Designing a small binder for a MarR-type protein

An arginine projects from a helix of the target, an HTH marR-type domain-containing protein, offering a positive charge next to a hydrophobic leucine. Nothing here is measured: both the structures and the outcomes are computed predictions.

The target sequence is: MKSAPPCSESPSTCVNGAVRRTSRRLGQIYDEAFAPCGLKATQYALLNRIAKAGTPKMGELAQTLVMDLSALGHTLKPLVRDGLVELRVDELDRRTRRVLLTEHGKRTHLAAKRISTQMAERFDQAFGREAAAQLRQTLDFIASDEFARTLLAKDA

The starting binder, 86 residues long, is: MSKEEKARKLLDRIAKKNGFSKEERKRVIKQFIEKAKEYIKEKGLKKVSTNDLFDIFEMAAGDPVFSDFLAKLEDEEQKELLDALN

Structure prediction before any mutation:
């Protein structure tokens, strides 16, 4: 048997710890994949959400992403600086800000979408297509409101 | 149904779902099909890869309406389109 590893973080014995460790590792991997586009994985996710919504209000976008409005504003700041996203005052309600992709943002989003697709294909090939689909289903269930209510319920 | 016919129907369904007008949907379909045929012929392709699909997307995205359509295209719909071309 090889020598024991040095003092390093071992896998958690609980699901939460295991998922958090996995999330950190996947984040590193995907950040490396998106680097040629000048994006972090979280920035791609934000661009992708804006693209699908068109010109969402800031509040709607924050709600969809489960972010408070201040955090969303800080996350958007580098994307606005880099010319990928614009904030626009709503024509019908000037107290409201809307978010949209610029033309540069649309091109960057398309380039990143190619990378995201390639990574998904590589994941399925390495992990097994059916196993990966089952994993996604399991993770979606664990993340659902229904399961959260089950775990937090108190018996009478 | 032919590969082209499958792709046309799929693109129309996706564009309609995303609120594109009848004229816009015709434009989306025209741009994609023209660029796909051009690309496939130029490369002599028997099968279209994911990378080929994205090259076709980039060619068609010169049209602003098609660019807006791409922004709304979901991963599952992209896979369906790739399947329709093969």
């Amino acid at each position: 048997m090889k020598s024991a590893p040095p003092c390093s973080e071992s896998p958690s014995t609980c699901v939460n710890g295991a998922v958090r460790r996995t999330s950190r590792r996947l984040g590193q991997i995907y950040d490396e994949a998106f680097a040629p586009c000048g994006l972090k994985a979280t920035q791609y996710a934000l661009l992708n959400r804006i693209a699908k919504a068109g010109t969402p209000k800031m509040g709607e976008l924050a709600q969809t992403l489960v972010m408070d409005l201040s955090a969303l504003g800080h996350t958007l700041k580098p994307l606005v600086r880099d010319g990928l996203v614009e904030l626009r005052v709503d024509e019908l309600d000037r107290r409201t800000r809307r978010v949209l992709l610029t033309e540069h943002g649309k091109r960057t989003h398309l380039a990143a979408k190619r990378i995201s697709t390639q990574m998904a294909e590589r994941f399925d090939q390495a992990f097994g297509r059916e196993a990966a689909a089952q994993l996604r289903q399991t993770l979606d269930f664990i993340a659902s409101d229904e399961f959260a209510r089950t775990l937090l319920a108190k018996d009478a | 149904m032919s590969k082209e016919e499958k792709a046309r129907k799929l693109l129309d369904r996706i564009a309609k779902k995303n609120g594109f007008s009848k004229e816009e949907r015709k434009r989306v379909i025209k741009q994609f099909i023209e660029k796909a045929k051009e690309y496939i012929k130029e490369k002599g392709l028997k099968k279209v890869s994911t990378n080929d699909l994205f090259d076709i997307f980039e060619m068609a995205a010169g049209d602003p309406v098609f660019s807006d359509f791409l922004a709304k295209l979901e991963d599952e719909e992209q896979k369906e389109l790739l399947d329709a071309l093969n």

That arginine is target Arg114, and the leucine is Leu110. The binder meets them with its third and fourth helices. Each variant makes two substitutions in the best binder so far, called the incumbent.

The first variant changes Glu58 to Asp and Leu73 to Val. Glu58, in the third helix, touches target Leu110 and forms a salt bridge with Arg114, while the loop backbone at Leu73 hydrogen-bonds to target Lys113. Once both are changed, the binder is predicted to grip far more loosely. No reliable bound arrangement emerges; perhaps the shorter aspartate reaches the arginine poorly.

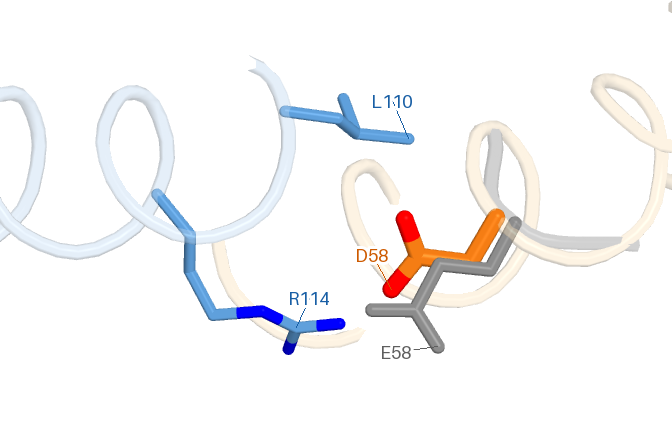
Glu58 to Asp is overlaid on the earlier pose, with the old side chain gray, the new one orange, and target Leu110 and Arg114 blue. These views use one predicted model apiece and draw its polar contacts as dashes; the text goes by what most predictions agree on, which may be fewer bonds.

Next come Phe54 to Leu and Glu74 to Arg. Phe54, in the third helix, rests against target Leu110, Lys113, Arg114 and Thr117; Glu74, in the loop, grazes target Lys52. Engineered into the incumbent, the pair greatly loosens predicted binding. The binder's placement becomes uncertain, possibly because leucine cannot cover the surface that the ring does.

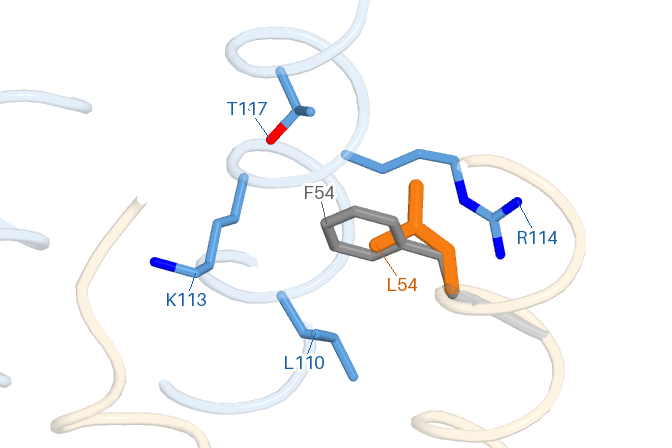
Phe54 to Leu is overlaid on the earlier pose beside target Leu110, Lys113, Arg114 and Thr117.

Asp68 to Arg accompanies Glu74 to Ile. Asp68, in the fourth helix, pairs with target Lys106, and Glu74 brushes target Lys52. This variant loses much of its predicted affinity. It has no dependable pose, and repulsion between the new arginine and the target's Lys106 is one plausible cause.

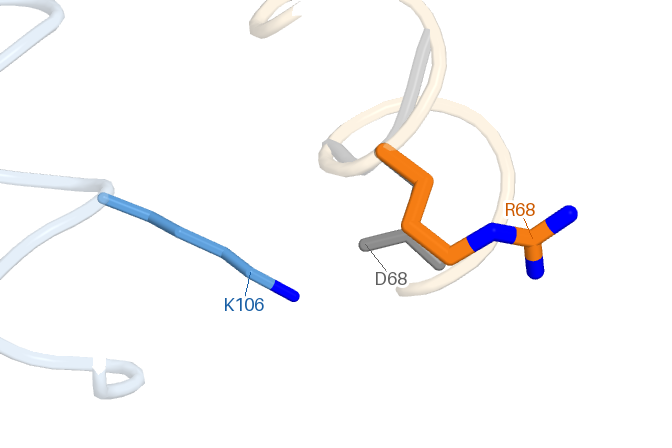
Asp68 to Arg is overlaid on the earlier pose beside target Lys106.

Asp55 to Glu alters a third-helix salt bridge to target Arg114, and Leu70 to Ile alters a fourth-helix contact with target Leu110. Predicted affinity improves, and this variant becomes the incumbent. Glu55 keeps the bridge, while Ile70 only skims target Leu110 and Lys113. These contacts do not explain the gain.

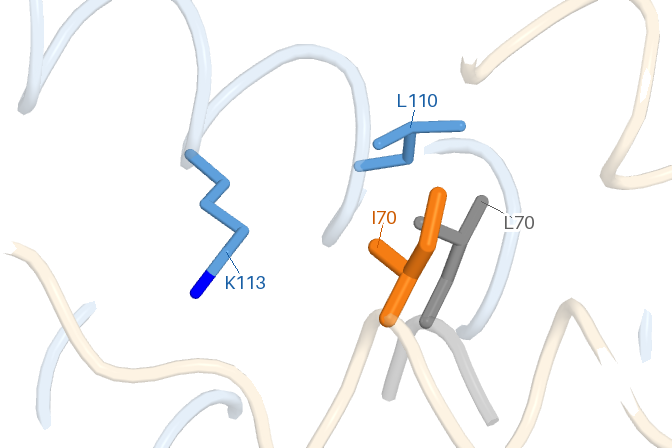
Leu70 to Ile is shown with target Leu110 and Lys113.

Phe54 to Leu now joins Glu58 to Asp, changing the ring that lies between target Leu110 and Thr117 and an acid paired with target Arg114. With both made, the modelled grip is far weaker. No clear pose remains, suggesting that one or both shorter side chains fit the target helix poorly.

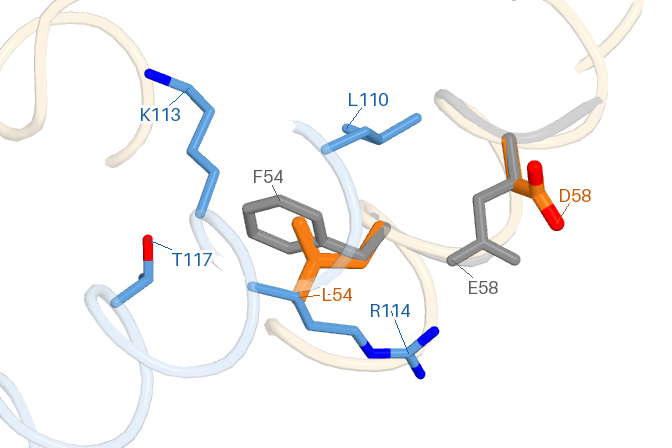
Phe54 to Leu and Glu58 to Asp are overlaid on the earlier pose beside target Leu110, Lys113, Arg114 and Thr117.

Phe54 to Glu replaces the same ring, while Leu73 to Phe enlarges the residue whose backbone bonds to target Lys113. Built into the incumbent, they sharply loosen predicted binding. The complex is poorly defined. An acid might seem suited to this basic helix, but it probably cannot replace aromatic packing.

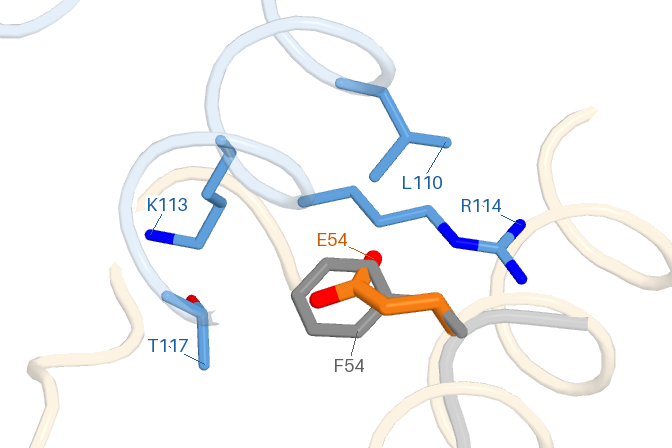
Phe54 to Glu is overlaid on the earlier pose beside target Leu110, Lys113, Arg114 and Thr117.

Phe54 to Glu is then paired with Glu74 to Tyr. In this incumbent, Phe54 has its usual contacts, and Glu74 leans on target Lys52 and forms a salt bridge with it. The variant suffers a large loss of computed affinity. Its docking is again uncertain, with the missing ring the shared suspect.

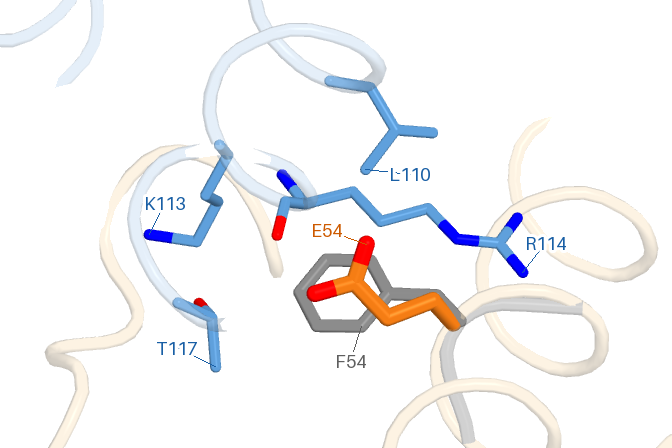
Target Leu110, Lys113, Arg114 and Thr117 appear with Phe54 to Glu, placed on the earlier pose.

Leu73 to Asp and Glu74 to Gln alter loop neighbours that contact target Lys113 and Lys52, respectively. The affinity prediction is a steep decline. Asp73 keeps the backbone bond and adds a salt bridge to target Lys113, but Gln74 has no lasting contact, and binder Gln78 loses its hydrogen bond to target Thr117. The leucine may help shape this loop.

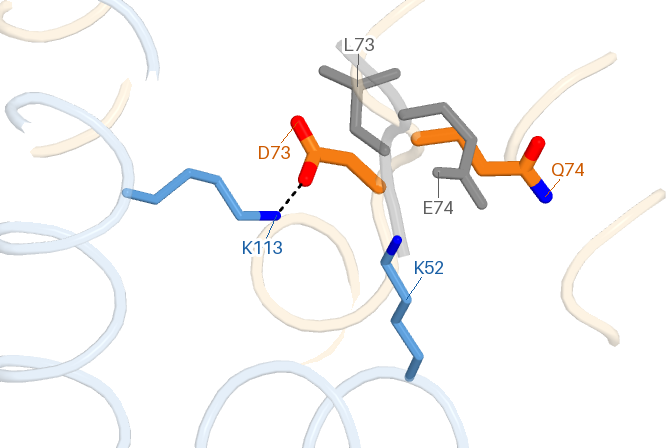
Leu73 to Asp and Glu74 to Gln are shown with target Lys52 and Lys113.

Ile70 to Thr comes with Glu74 to Gln. Ile70 lightly touches target Leu110 and Lys113, and Glu74 pairs with target Lys52. Once these are made, the binder is expected to hold much more loosely. No trustworthy pose results; threonine may be too small and polar for position 70.

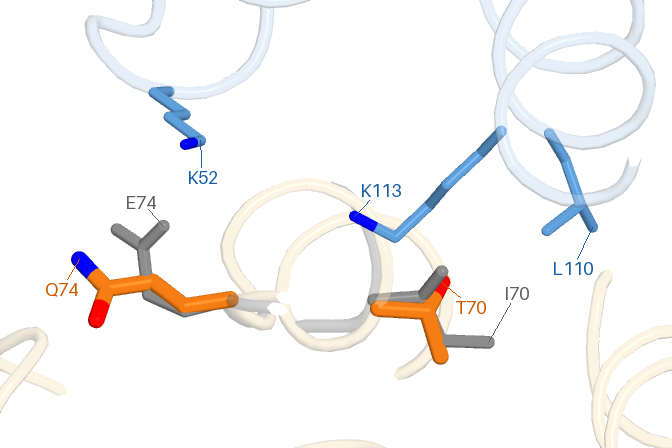
Ile70 to Thr and Glu74 to Gln are overlaid on the earlier pose beside target Lys52, Leu110 and Lys113.

Phe54 to Ala trims the side chain lying against the target helix, and Asp68 to Asn neutralizes the partner of target Lys106. Introduced together, they greatly weaken modelled binding. The binder finds no convincing position, plausibly because a methyl group leaves the ring's space empty.

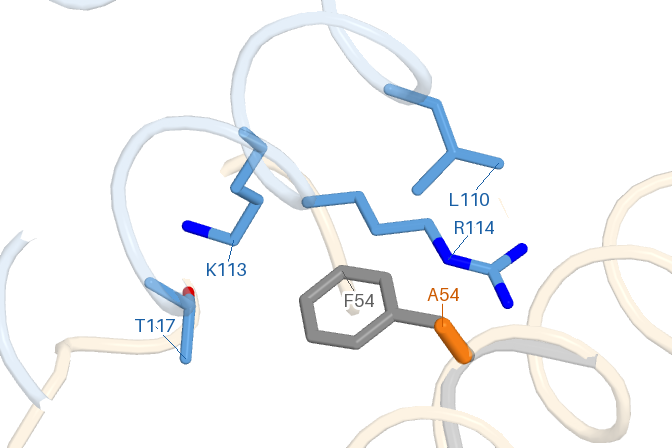
Phe54 to Ala is overlaid on the earlier pose beside target Leu110, Lys113, Arg114 and Thr117.

Ser67 to Tyr is combined with Glu74 to Ile. Ser67, in the fourth helix, scarcely reaches target Lys106, while Glu74 bridges to target Lys52. The variant gains predicted affinity and becomes the incumbent. Tyr67 lies against target Ala51 and Lys106 and hydrogen-bonds to His109. Ile74 makes no stable contact, and binder Asp68 loses its salt bridge, so the tyrosine probably outweighs both lost charge pairs.

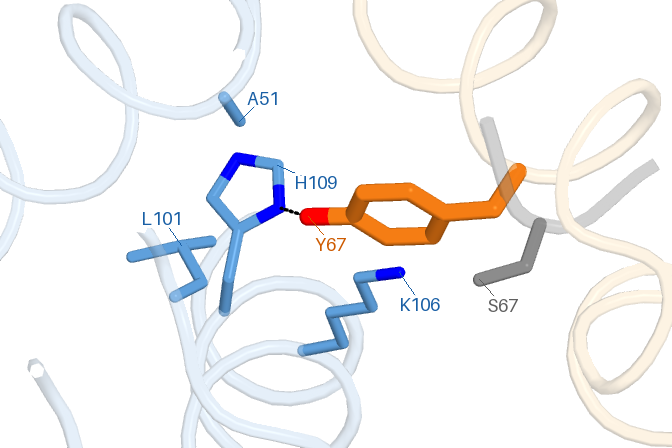
Ser67 to Tyr is shown with target Ala51, Leu101, Lys106 and His109.

Tyr67 to Arg and Ala71 to Val change two fourth-helix residues that both touch target Ala51. With these in place, the predicted grip is far looser. The pose is unresolved. Arginine could repel target Lys106, or valine could crowd a close contact.

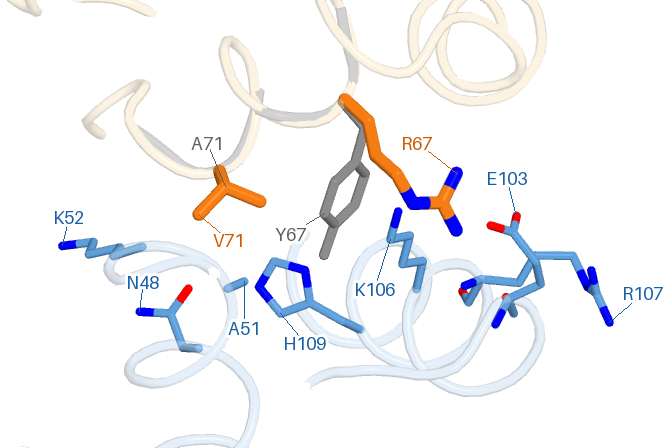
Tyr67 to Arg and Ala71 to Val are overlaid on the earlier pose near target residues including Ala51, Lys52, Lys106 and His109.

Ile70 to Tyr accompanies Asp75 to Ile. Ile70 now sits against target Leu110 and Lys113; Asp75, in the fifth helix, grazes target Thr117 and Ala120. Engineered into the incumbent, the pair roughly preserves predicted binding and is not carried forward. Tyr70 keeps the same partners and Ile75 meets target Thr117, while binder Gln78 loses its bond there. These and other shifts may cancel.

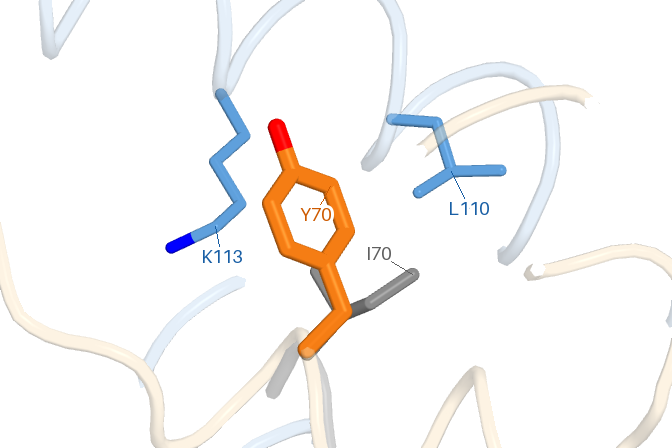
Ile70 to Tyr is shown with target Leu110 and Lys113.

Glu55 to Asp restores the original partner of target Arg114, and Lys79 to Arg changes a fifth-helix residue near the like-charged target Arg129. This variant gains computed affinity and takes over as incumbent. Asp55 keeps its bridge. Arg79 pairs with target Asp124 and rests on Arg129, despite the positive charges there and on target Arg136. Binder Asn51 also gains hydrogen bonds to target Arg114 and Gln118. The new salt bridge is a likely contributor, though it is not isolated.

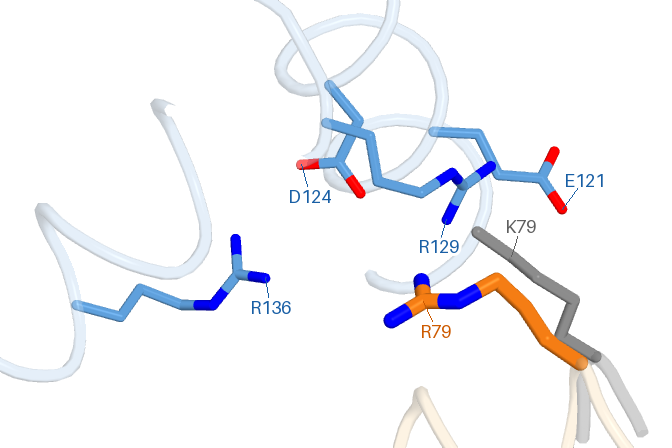
Lys79 to Arg is shown with target Glu121, Asp124, Arg129 and Arg136.

Ala61 to Gly comes with Lys72 to Leu. Ala61, in the third helix, brushes target Leu110; Lys72, in the fourth, hydrogen-bonds to the backbone of target Lys52. Predicted affinity falls far below the incumbent's. Gly61 has no persistent contact, and Leu72 simply rests against target Lys52. The lost bond or glycine's tendency to destabilize helices could be responsible.

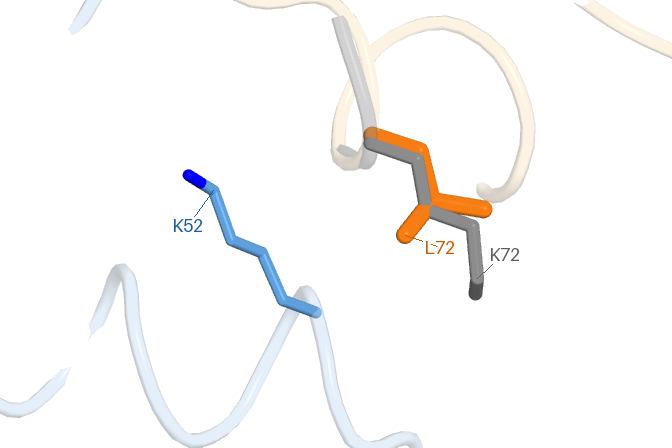
Lys72 to Leu is shown with target Lys52.

Phe54 to Gln replaces the ring on the target helix, and Gln78 to Leu replaces the fifth helix's hydrogen-bond partner for target Thr117. Once both are made, the binder is predicted to grip much less tightly. Gln54 touches only target Arg114, Leu78 has no steady partner, and binder Thr50 releases target Glu121. New contacts from binder Tyr67 and Asp75 apparently cannot compensate.

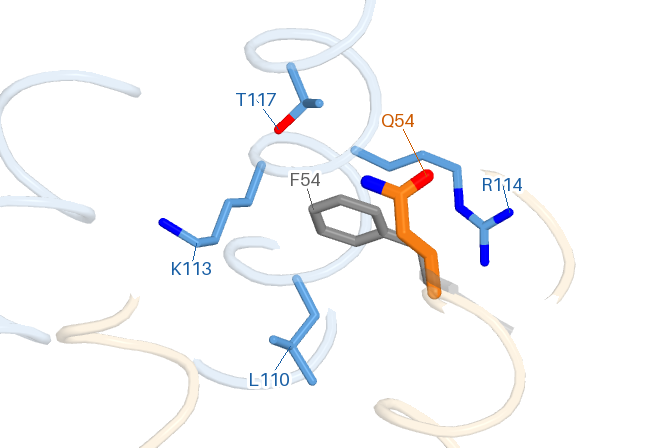
Phe54 to Gln is shown with target Leu110, Lys113, Arg114 and Thr117.

Asn51 to Asp is paired with Tyr67 to Ser. Binder Asn51, in the third helix, hydrogen-bonds to target Arg114 and Gln118, while Tyr67 contacts target Ala51, Lys106 and His109. Placed in the incumbent, the pair greatly loosens predicted binding. Asp51 adds a salt bridge to target Arg114 and binder Asp68 regains its own, but Ser67 hardly reaches target Lys106, and binder Ile70 and Ala71 lose packing contacts. Losing the tyrosine seems the likelier cause.

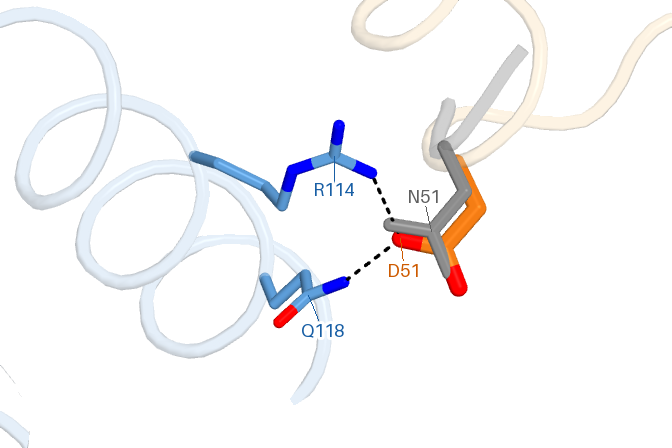
Asn51 to Asp is shown with target Arg114 and Gln118.

The best design carries Ser67 to Tyr, Leu70 to Ile, Glu74 to Ile and Lys79 to Arg. Its interface is confidently modelled, and it is predicted to bind far better than the start.

Its sequence is: MSKEEKARKLLDRIAKKNGFSKEERKRVIKQFIEKAKEYIKEKGLKKVSTNDLFDIFEMAAGDPVFYDFIAKLIDEEQRELLDALN

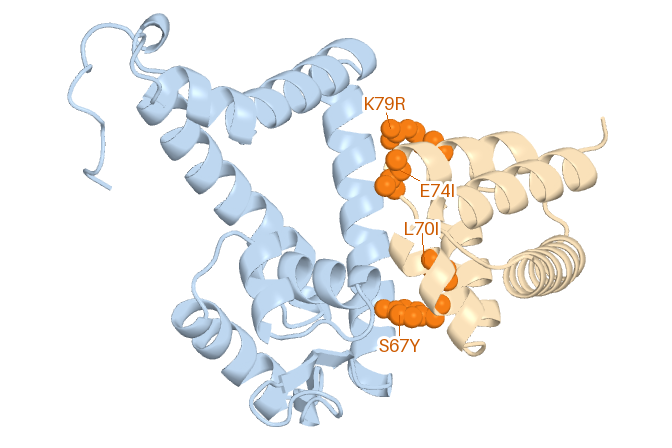
The final complex shows the target in pale blue and the binder in pale orange, with side chains that differ from the start as orange spheres.

Because substitutions come in pairs, lessons about single positions remain inferences. The predictions favor Phe54 against target Leu110, Lys113, Arg114 and Thr117, with binder Asn51, Glu58 and either acid at position 55 surrounding that arginine. On one flank they favor Tyr67 reaching target Ala51, Lys106 and His109, supported by a sizeable hydrophobic residue at 70 and a small one at 71. On the other they favor Arg79 reaching target Asp124. Hydrogen bonds from binder Thr50, Lys72, Gln78 and the Leu73 backbone complete the interface, while position 74 needs no salt bridge. The predictions argue against smaller or polar replacements for Phe54 or Tyr67, against shortening Glu58, and against giving up hydrophobic side chains for extra charge pairs.